Client: The target is the plasmid maintenance system antidote protein from Clostridiaceae.

Target sequence: MLKLDIFKLRLSQARACLSVEELATKAEIARISLSRILNGESNATPKTIGKLAKALDVDVTELLKDEE

Starting nanobody, numbered sequentially: QVQLVESGGGSVQAGGSLRLSCAASGKILSIIAAGWFRQAPGKEREGVAALVVIDGETYYADSVKGRFTVSLDNAKNTVYLQMNSLKPEDTALYYCAAVVRYRTSSGRLVPKYYWGQGTQVTVSA

This is the structural model for those sequences.
Amino acid sequence: MLKLDIFKLRLSQARACLSVEELATKAEIARISLSRILNGESNATPKTIGKLAKALDVDVTELLKDEE
Amino acid sequence: QVQLVESGGGSVQAGGSLRLSCAASGKILSIIAAGWFRQAPGKEREGVAALVVIDGETYYADSVKGRFTVSLDNAKNTVYLQMNSLKPEDTALYYCAAVVRYRTSSGRLVPKYYWGQGTQVTVSA
């Protein structure tokens, strides 16, 4: 199961110089959905993680929690 | 070439405080975001704190809220993690990560994401 690391996501968002609204638009997801994910209120689906990675121009693995 | 070097780790008794530093070396213009991550033996590496300069926002894991403070001194290109009221469960290898801007040889400003090598924090009961 893919686990999104919210802290890595925030750092990648900063690298891309995108606001939350701009990231949501570029990733083609609702702003409220992205806000809930960033606040830890909902989990991102694998599809949503892929959209975020594409919008941030990073490999999906750069947004995931490290495994043991 | 940019390197992140953590320091300030060590051993402390529960209830104590430590301040970790993460200095960016090399020719950089600024740090625009930074984060601290930790990995305890046998566990996944987890995000602990992050600071995003553009927004002025800081973010903390629930397990450290109210005890840890992330900050940045851009004049020194150094990120800090002030850890107060330390608990044995805070024992881990602590890593910094930062997004830095630097000017390429062609004059472009590029942001890049870097990781440090980690510094050990041990909290005894």

Consultant: All the structures and binding effects here come from computation, not measurement.

Client: The first trial is V52P+Y59W, in the binder's CDR2. What happens?

Consultant: V52 grazes target R10 and A14, while Y59 packs against R10 and hydrogen-bonds to it. The pair comes out far behind the starting design in the prediction, with no reliable binding pose. Proline may distort the backbone, or tryptophan may be too bulky; the trial cannot separate them.

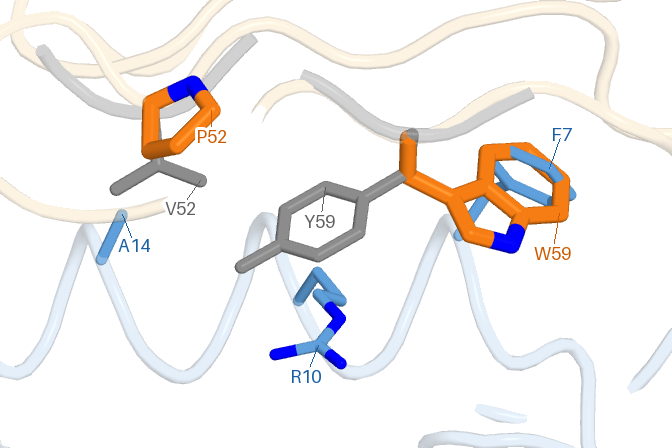
V52P+Y59W laid onto the starting pose near target F7, R10 and A14, with old side chains gray, new ones orange and target residues blue. Throughout, dashed lines are the polar contacts of just the one model drawn; the text goes by what most predictions agree on, which may be fewer bonds.

Client: What about A33G, in CDR1?

Consultant: A33 lightly touches target L11 and A14. Removing its methyl is expected to help, making this the incumbent. G33 still grazes both, while binder V52 now packs on target R10 and A14, and binder E44 on target E68. The extra room may let the surfaces settle closer.

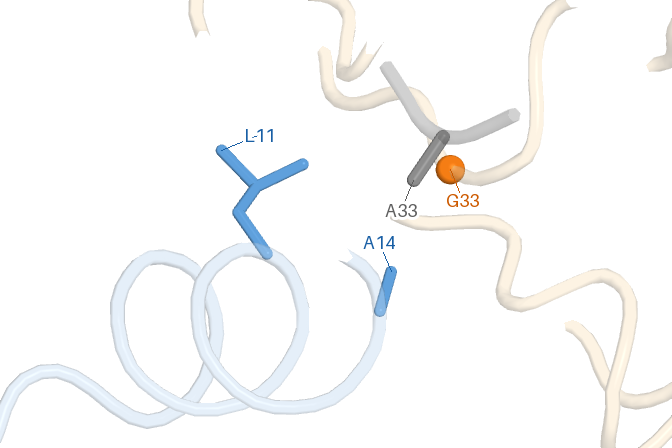
A33G beside target L11 and A14.

Client: And I54A+Y59F, back in CDR2?

Consultant: In the incumbent, I54 rests on target L18 and Y59 on target R10. The variant falls far behind in the prediction. F59 still meets R10, but A54 has no steady contact, and binder V52 loses target A14. Either reduced hydrophobic packing or the missing hydroxyl could be responsible.

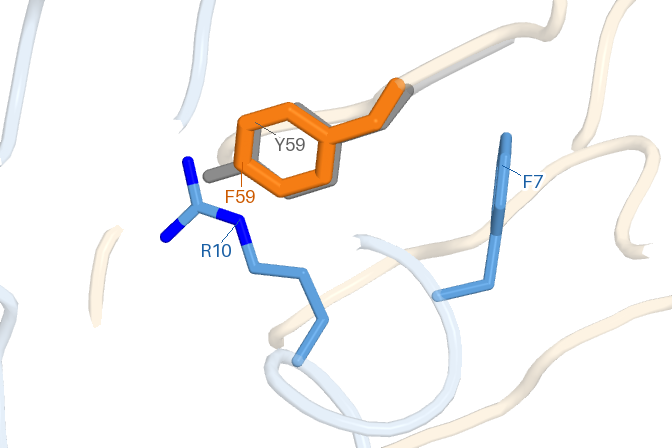
Y59F with target F7 and R10.

Client: How does G35R+P111Q fare?

Consultant: G35 in CDR1 just reaches target L11, and P111 in CDR3 lies against target R15. Together the mutations are expected to hurt badly, and no dependable pose emerges. Arginine may crowd the hydrophobic patch around L11, though losing the proline could also matter.

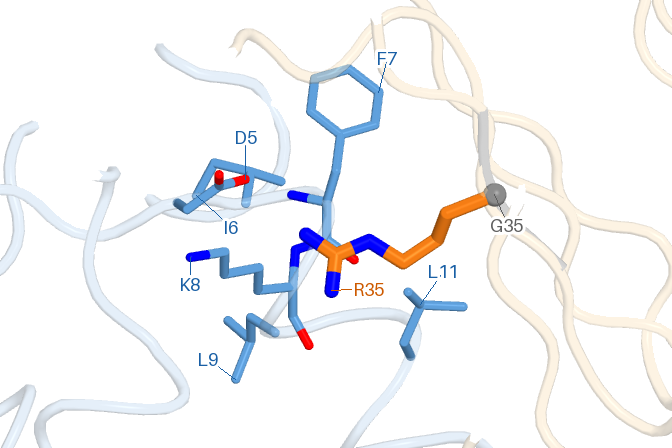
G35R laid onto the incumbent's pose, near target D5, I6, F7, K8, L9 and L11.

Client: What does T104L do in CDR3?

Consultant: T104 has no lasting contact with the target. The prediction comes out level, so the incumbent stays. Leucine finds no partner either, and added hydrophobicity presumably offers little this far from the interface.

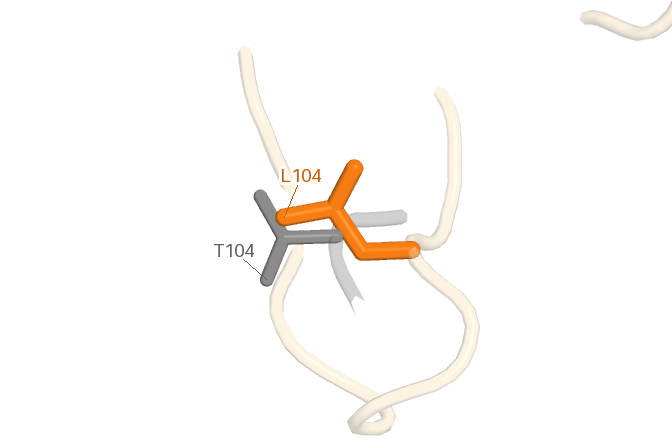
T104L, with no target residue near enough to draw.

Client: Suppose the binder takes G33D.

Consultant: G33 sits at the edge of target L11 and A14. Aspartate is expected to hurt greatly, leaving no credible pose. Since glycine also beats alanine, this spot probably has little room, especially for a charge against nonpolar neighbors.

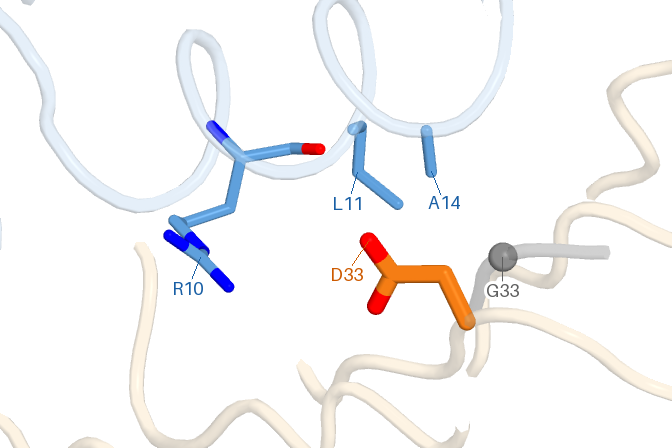
G33D near target R10, L11 and A14.

Client: And I54V in CDR2?

Consultant: I54 packs against target L18. Valine comes out about even in the prediction, and the incumbent keeps isoleucine. V54 only brushes target C17, L18 and S19. Binder D55 loses its salt bridge to target R10, and binder E44 shifts from target E68 toward the like-charged E67. The contacts don't explain why this costs so little.

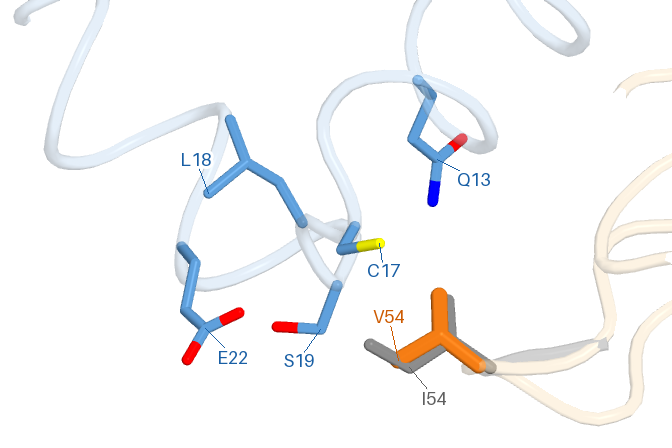
I54V among target Q13, C17, L18, S19 and E22.

Client: What about its neighbor, with D55R?

Consultant: D55 forms a salt bridge with target R10 and a hydrogen bond with target Q13. Reversing the charge puts the design far behind in the prediction. R55 makes neither bond and lies on target S19, while binder I54 loses target L18. Repulsion from R10 probably displaces the loop.

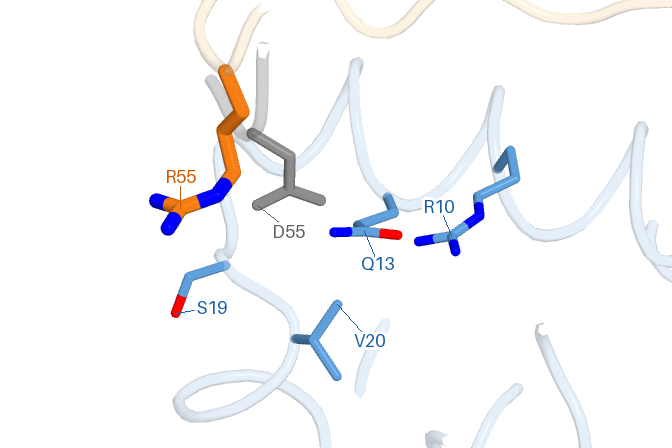
D55R with target R10, Q13, S19 and V20.

Client: How about V99M, in CDR3?

Consultant: V99 nestles against target L11, A14 and R15. Methionine is expected to hurt substantially. It keeps only R15, and although binder I32 and V52 gain contacts, the bridge from binder D55 to target R10 disappears. A long, unbranched side chain seems to fit this patch poorly.

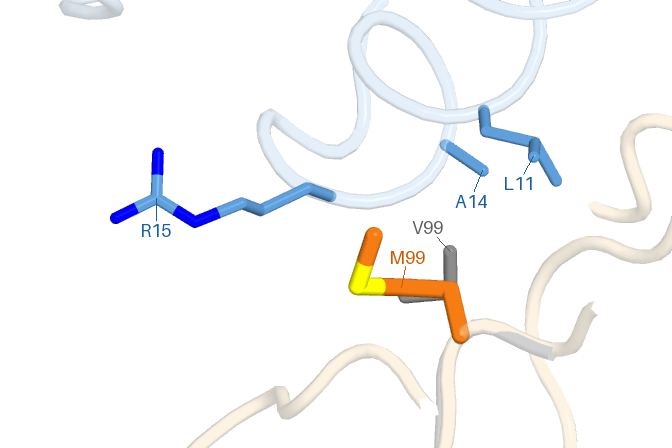
V99M against target L11, A14 and R15.

Client: Next is Y113E, also in CDR3.

Consultant: Y113 packs on target L11, S12 and R15, hydrogen-bonding to the last two. Glutamate comes out ahead in the prediction and joins G33 in the incumbent. E113 keeps only L11, which binder A97 now also contacts. That hardly explains the gain. A negative charge near R15 may be favorable, but no salt bridge appears.

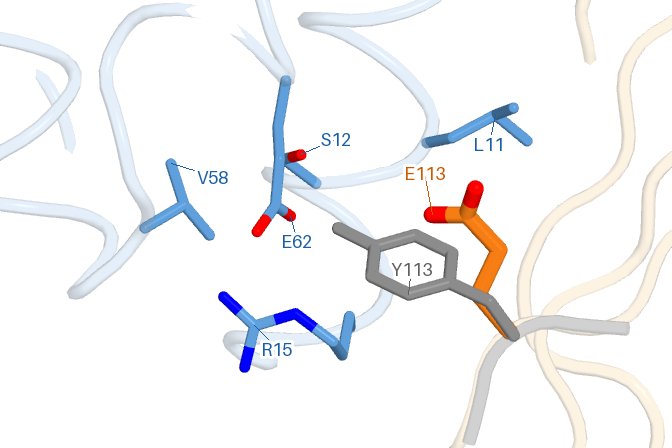
Y113E with target L11, S12, R15, V58 and E62.

Client: What follows from V52M in CDR2?

Consultant: V52 sits against target R10 and A14. This mutation is expected to hurt a great deal. Methionine adds target Q13, but binder D55 loses its salt bridge to target R10 and its hydrogen bonds to Q13 and the V20 backbone. The longer side chain likely pushes that polar network apart.

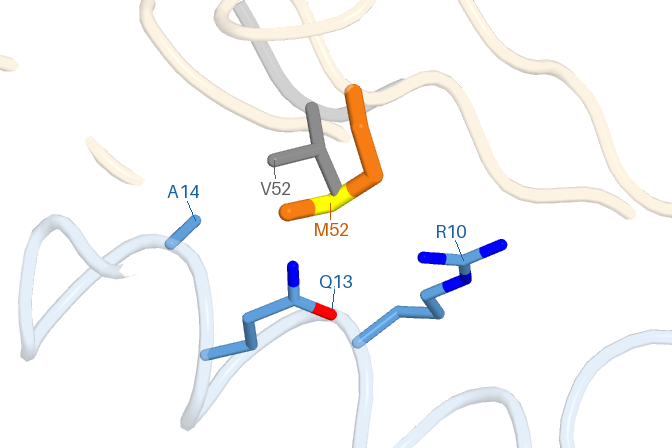
V52M beside target R10, Q13 and A14.

Client: And Y59D+R101Q?

Consultant: Y59 in CDR2 packs and hydrogen-bonds with target R10; R101 in CDR3 has no stable target contact. The pair comes out far ahead in the prediction, and both enter the incumbent. D59 keeps the packing and adds a salt bridge to R10, Q101 skims target C17, and binder V52 loses target A14. The bridge is a plausible cause, but removing R101's positive charge may contribute too.

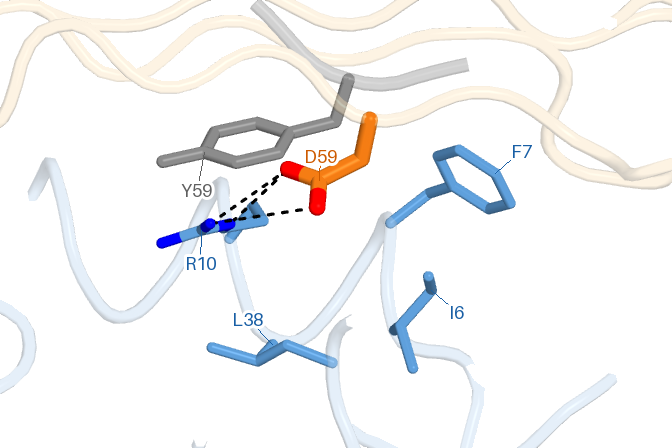
Y59D with target I6, F7, R10 and L38.

Client: What if CDR3 takes V99T?

Consultant: V99 still covers target L11, A14 and R15. Threonine lands behind the incumbent in the prediction. It holds A14 and R15 but loses L11. Its shape resembles valine's, so the likely problem is a hydroxyl where the leucine favors a methyl.

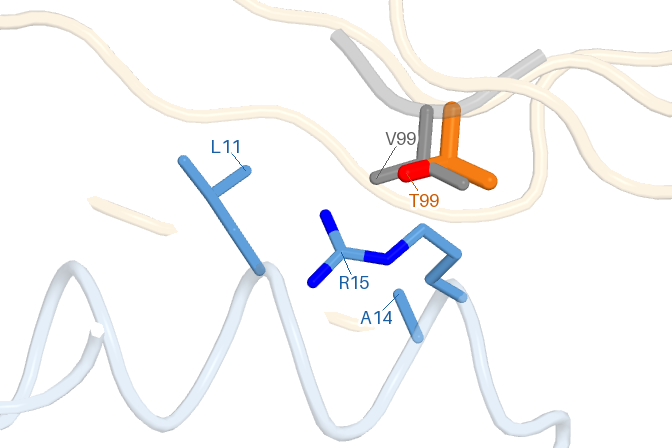
V99T near target L11, A14 and R15.

Client: Does Q101I change anything?

Consultant: Q101, in CDR3, makes only a glancing contact with target C17. Isoleucine is expected to make no real difference, and glutamine stays. I101 has no steady contact, and binder E44 loses target E68. Glutamine's touch on C17 therefore seems dispensable.

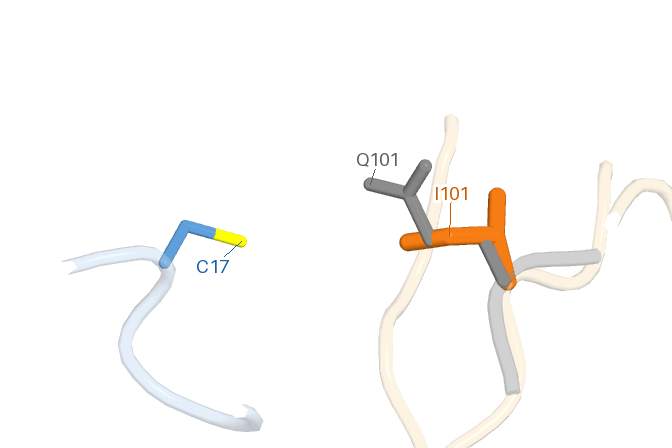
Q101I near target C17.

Client: How does D59Y+P111G compare?

Consultant: D59 packs on target R10 and bridges to its charge, while P111 rests on target R15 and C17. The combination is expected to hurt. Y59 trades the salt bridge for a hydrogen bond, G111 scarcely reaches R15, and binder I54 loses target S19. Weaker charge pairing and loss of the rigid proline ring are both plausible causes.

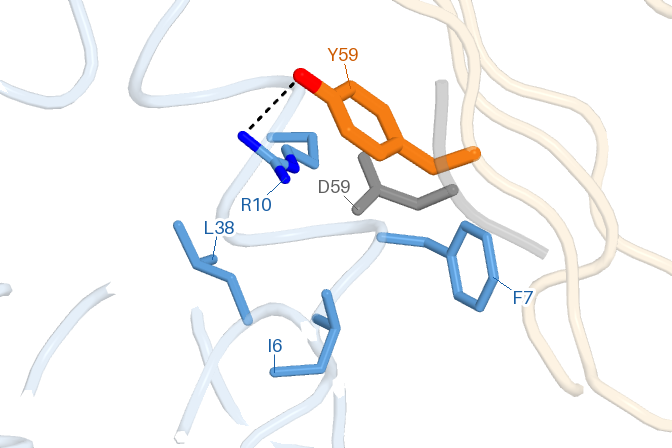
D59Y with target I6, F7, R10 and L38.

Client: What about A97K, at the base of CDR3?

Consultant: A97 packs on target L11. With lysine, the design comes out behind in the prediction. K97 still contacts L11, but binder E113 moves from L11 to target R15, and binder P111 loses target C17. The long, charged side chain may disturb how the loop sits.

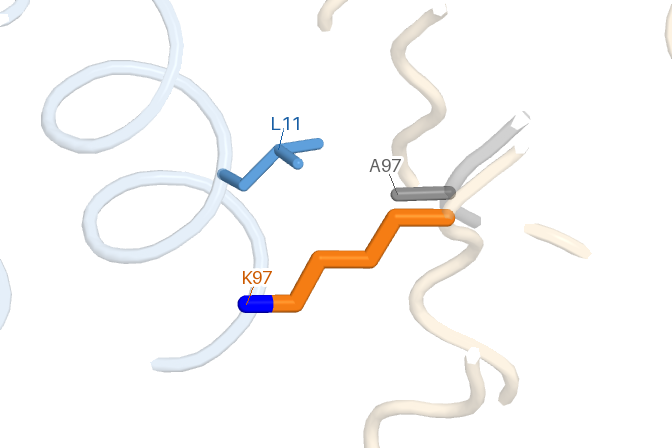
A97K beside target L11.

Client: And V99I?

Consultant: The valine's partners are target L11, A14 and R15. Isoleucine ties with it in the prediction, so the incumbent stands. I99 keeps all three, although binder P111 loses target C17 and binder E113 loses L11. Taken with methionine and threonine, this suggests a preference for a branched, nonpolar side chain.

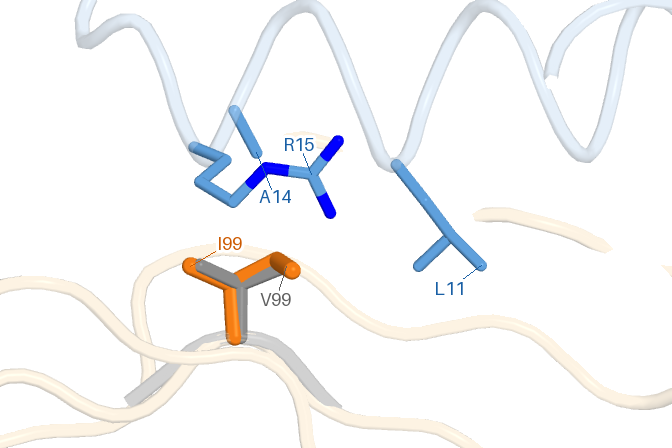
V99I against target L11, A14 and R15.

Client: What does G35H do in CDR1?

Consultant: G35 has only a faint contact with target L11. Histidine is expected to hurt. It packs on target R10 and L11, and binder W115 gains L11, but binder V99 loses it. The ring probably intrudes on packing that already fits well.

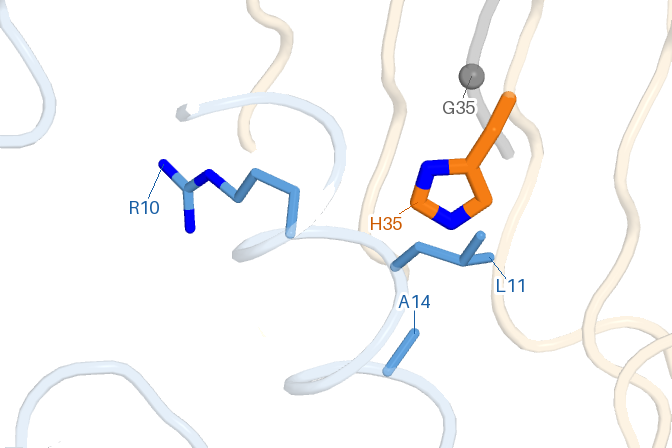
G35H with target R10, L11 and A14.

Client: Which design is best overall, and what does this target want?

Consultant: The best is the incumbent carrying A33G+Y59D+R101Q+Y113E, which comes out far ahead of the start in the prediction, with a confidently modelled interface.

Final sequence: QVQLVESGGGSVQAGGSLRLSCAASGKILSIIGAGWFRQAPGKEREGVAALVVIDGETDYADSVKGRFTVSLDNAKNTVYLQMNSLKPEDTALYYCAAVVQYRTSSGRLVPKEYWGQGTQVTVSA

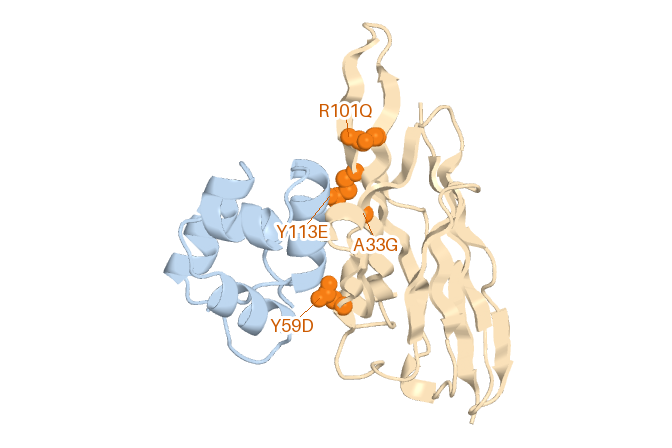
The final complex, with the target pale blue, the binder pale orange and side chains that differ from the start as orange spheres.

Consultant: The predictions favor acidic binder residues around target R10. D55, E57 and D59 all form salt bridges with it, and D55 also hydrogen-bonds to target Q13 and the V20 backbone. Binder A50 and V52 pack against R10, and I54 reaches target L18 and S19.

Alongside, they favor close nonpolar packing. Binder F37 and A61 cover target F7, while F37, A97 and V99 meet target L11, and P111 lies on target R15 and C17. Binder position 99 suits valine or isoleucine, 33 and 35 do best as glycine among the residues tried, and 113 prefers glutamate to tyrosine.

They disfavor a positive charge at binder position 55, methionine at 52 or 99, threonine at 99, and bulky or charged side chains at 33, 35 and 97. Added hydrophobicity at 101 or 104 brings no predicted gain.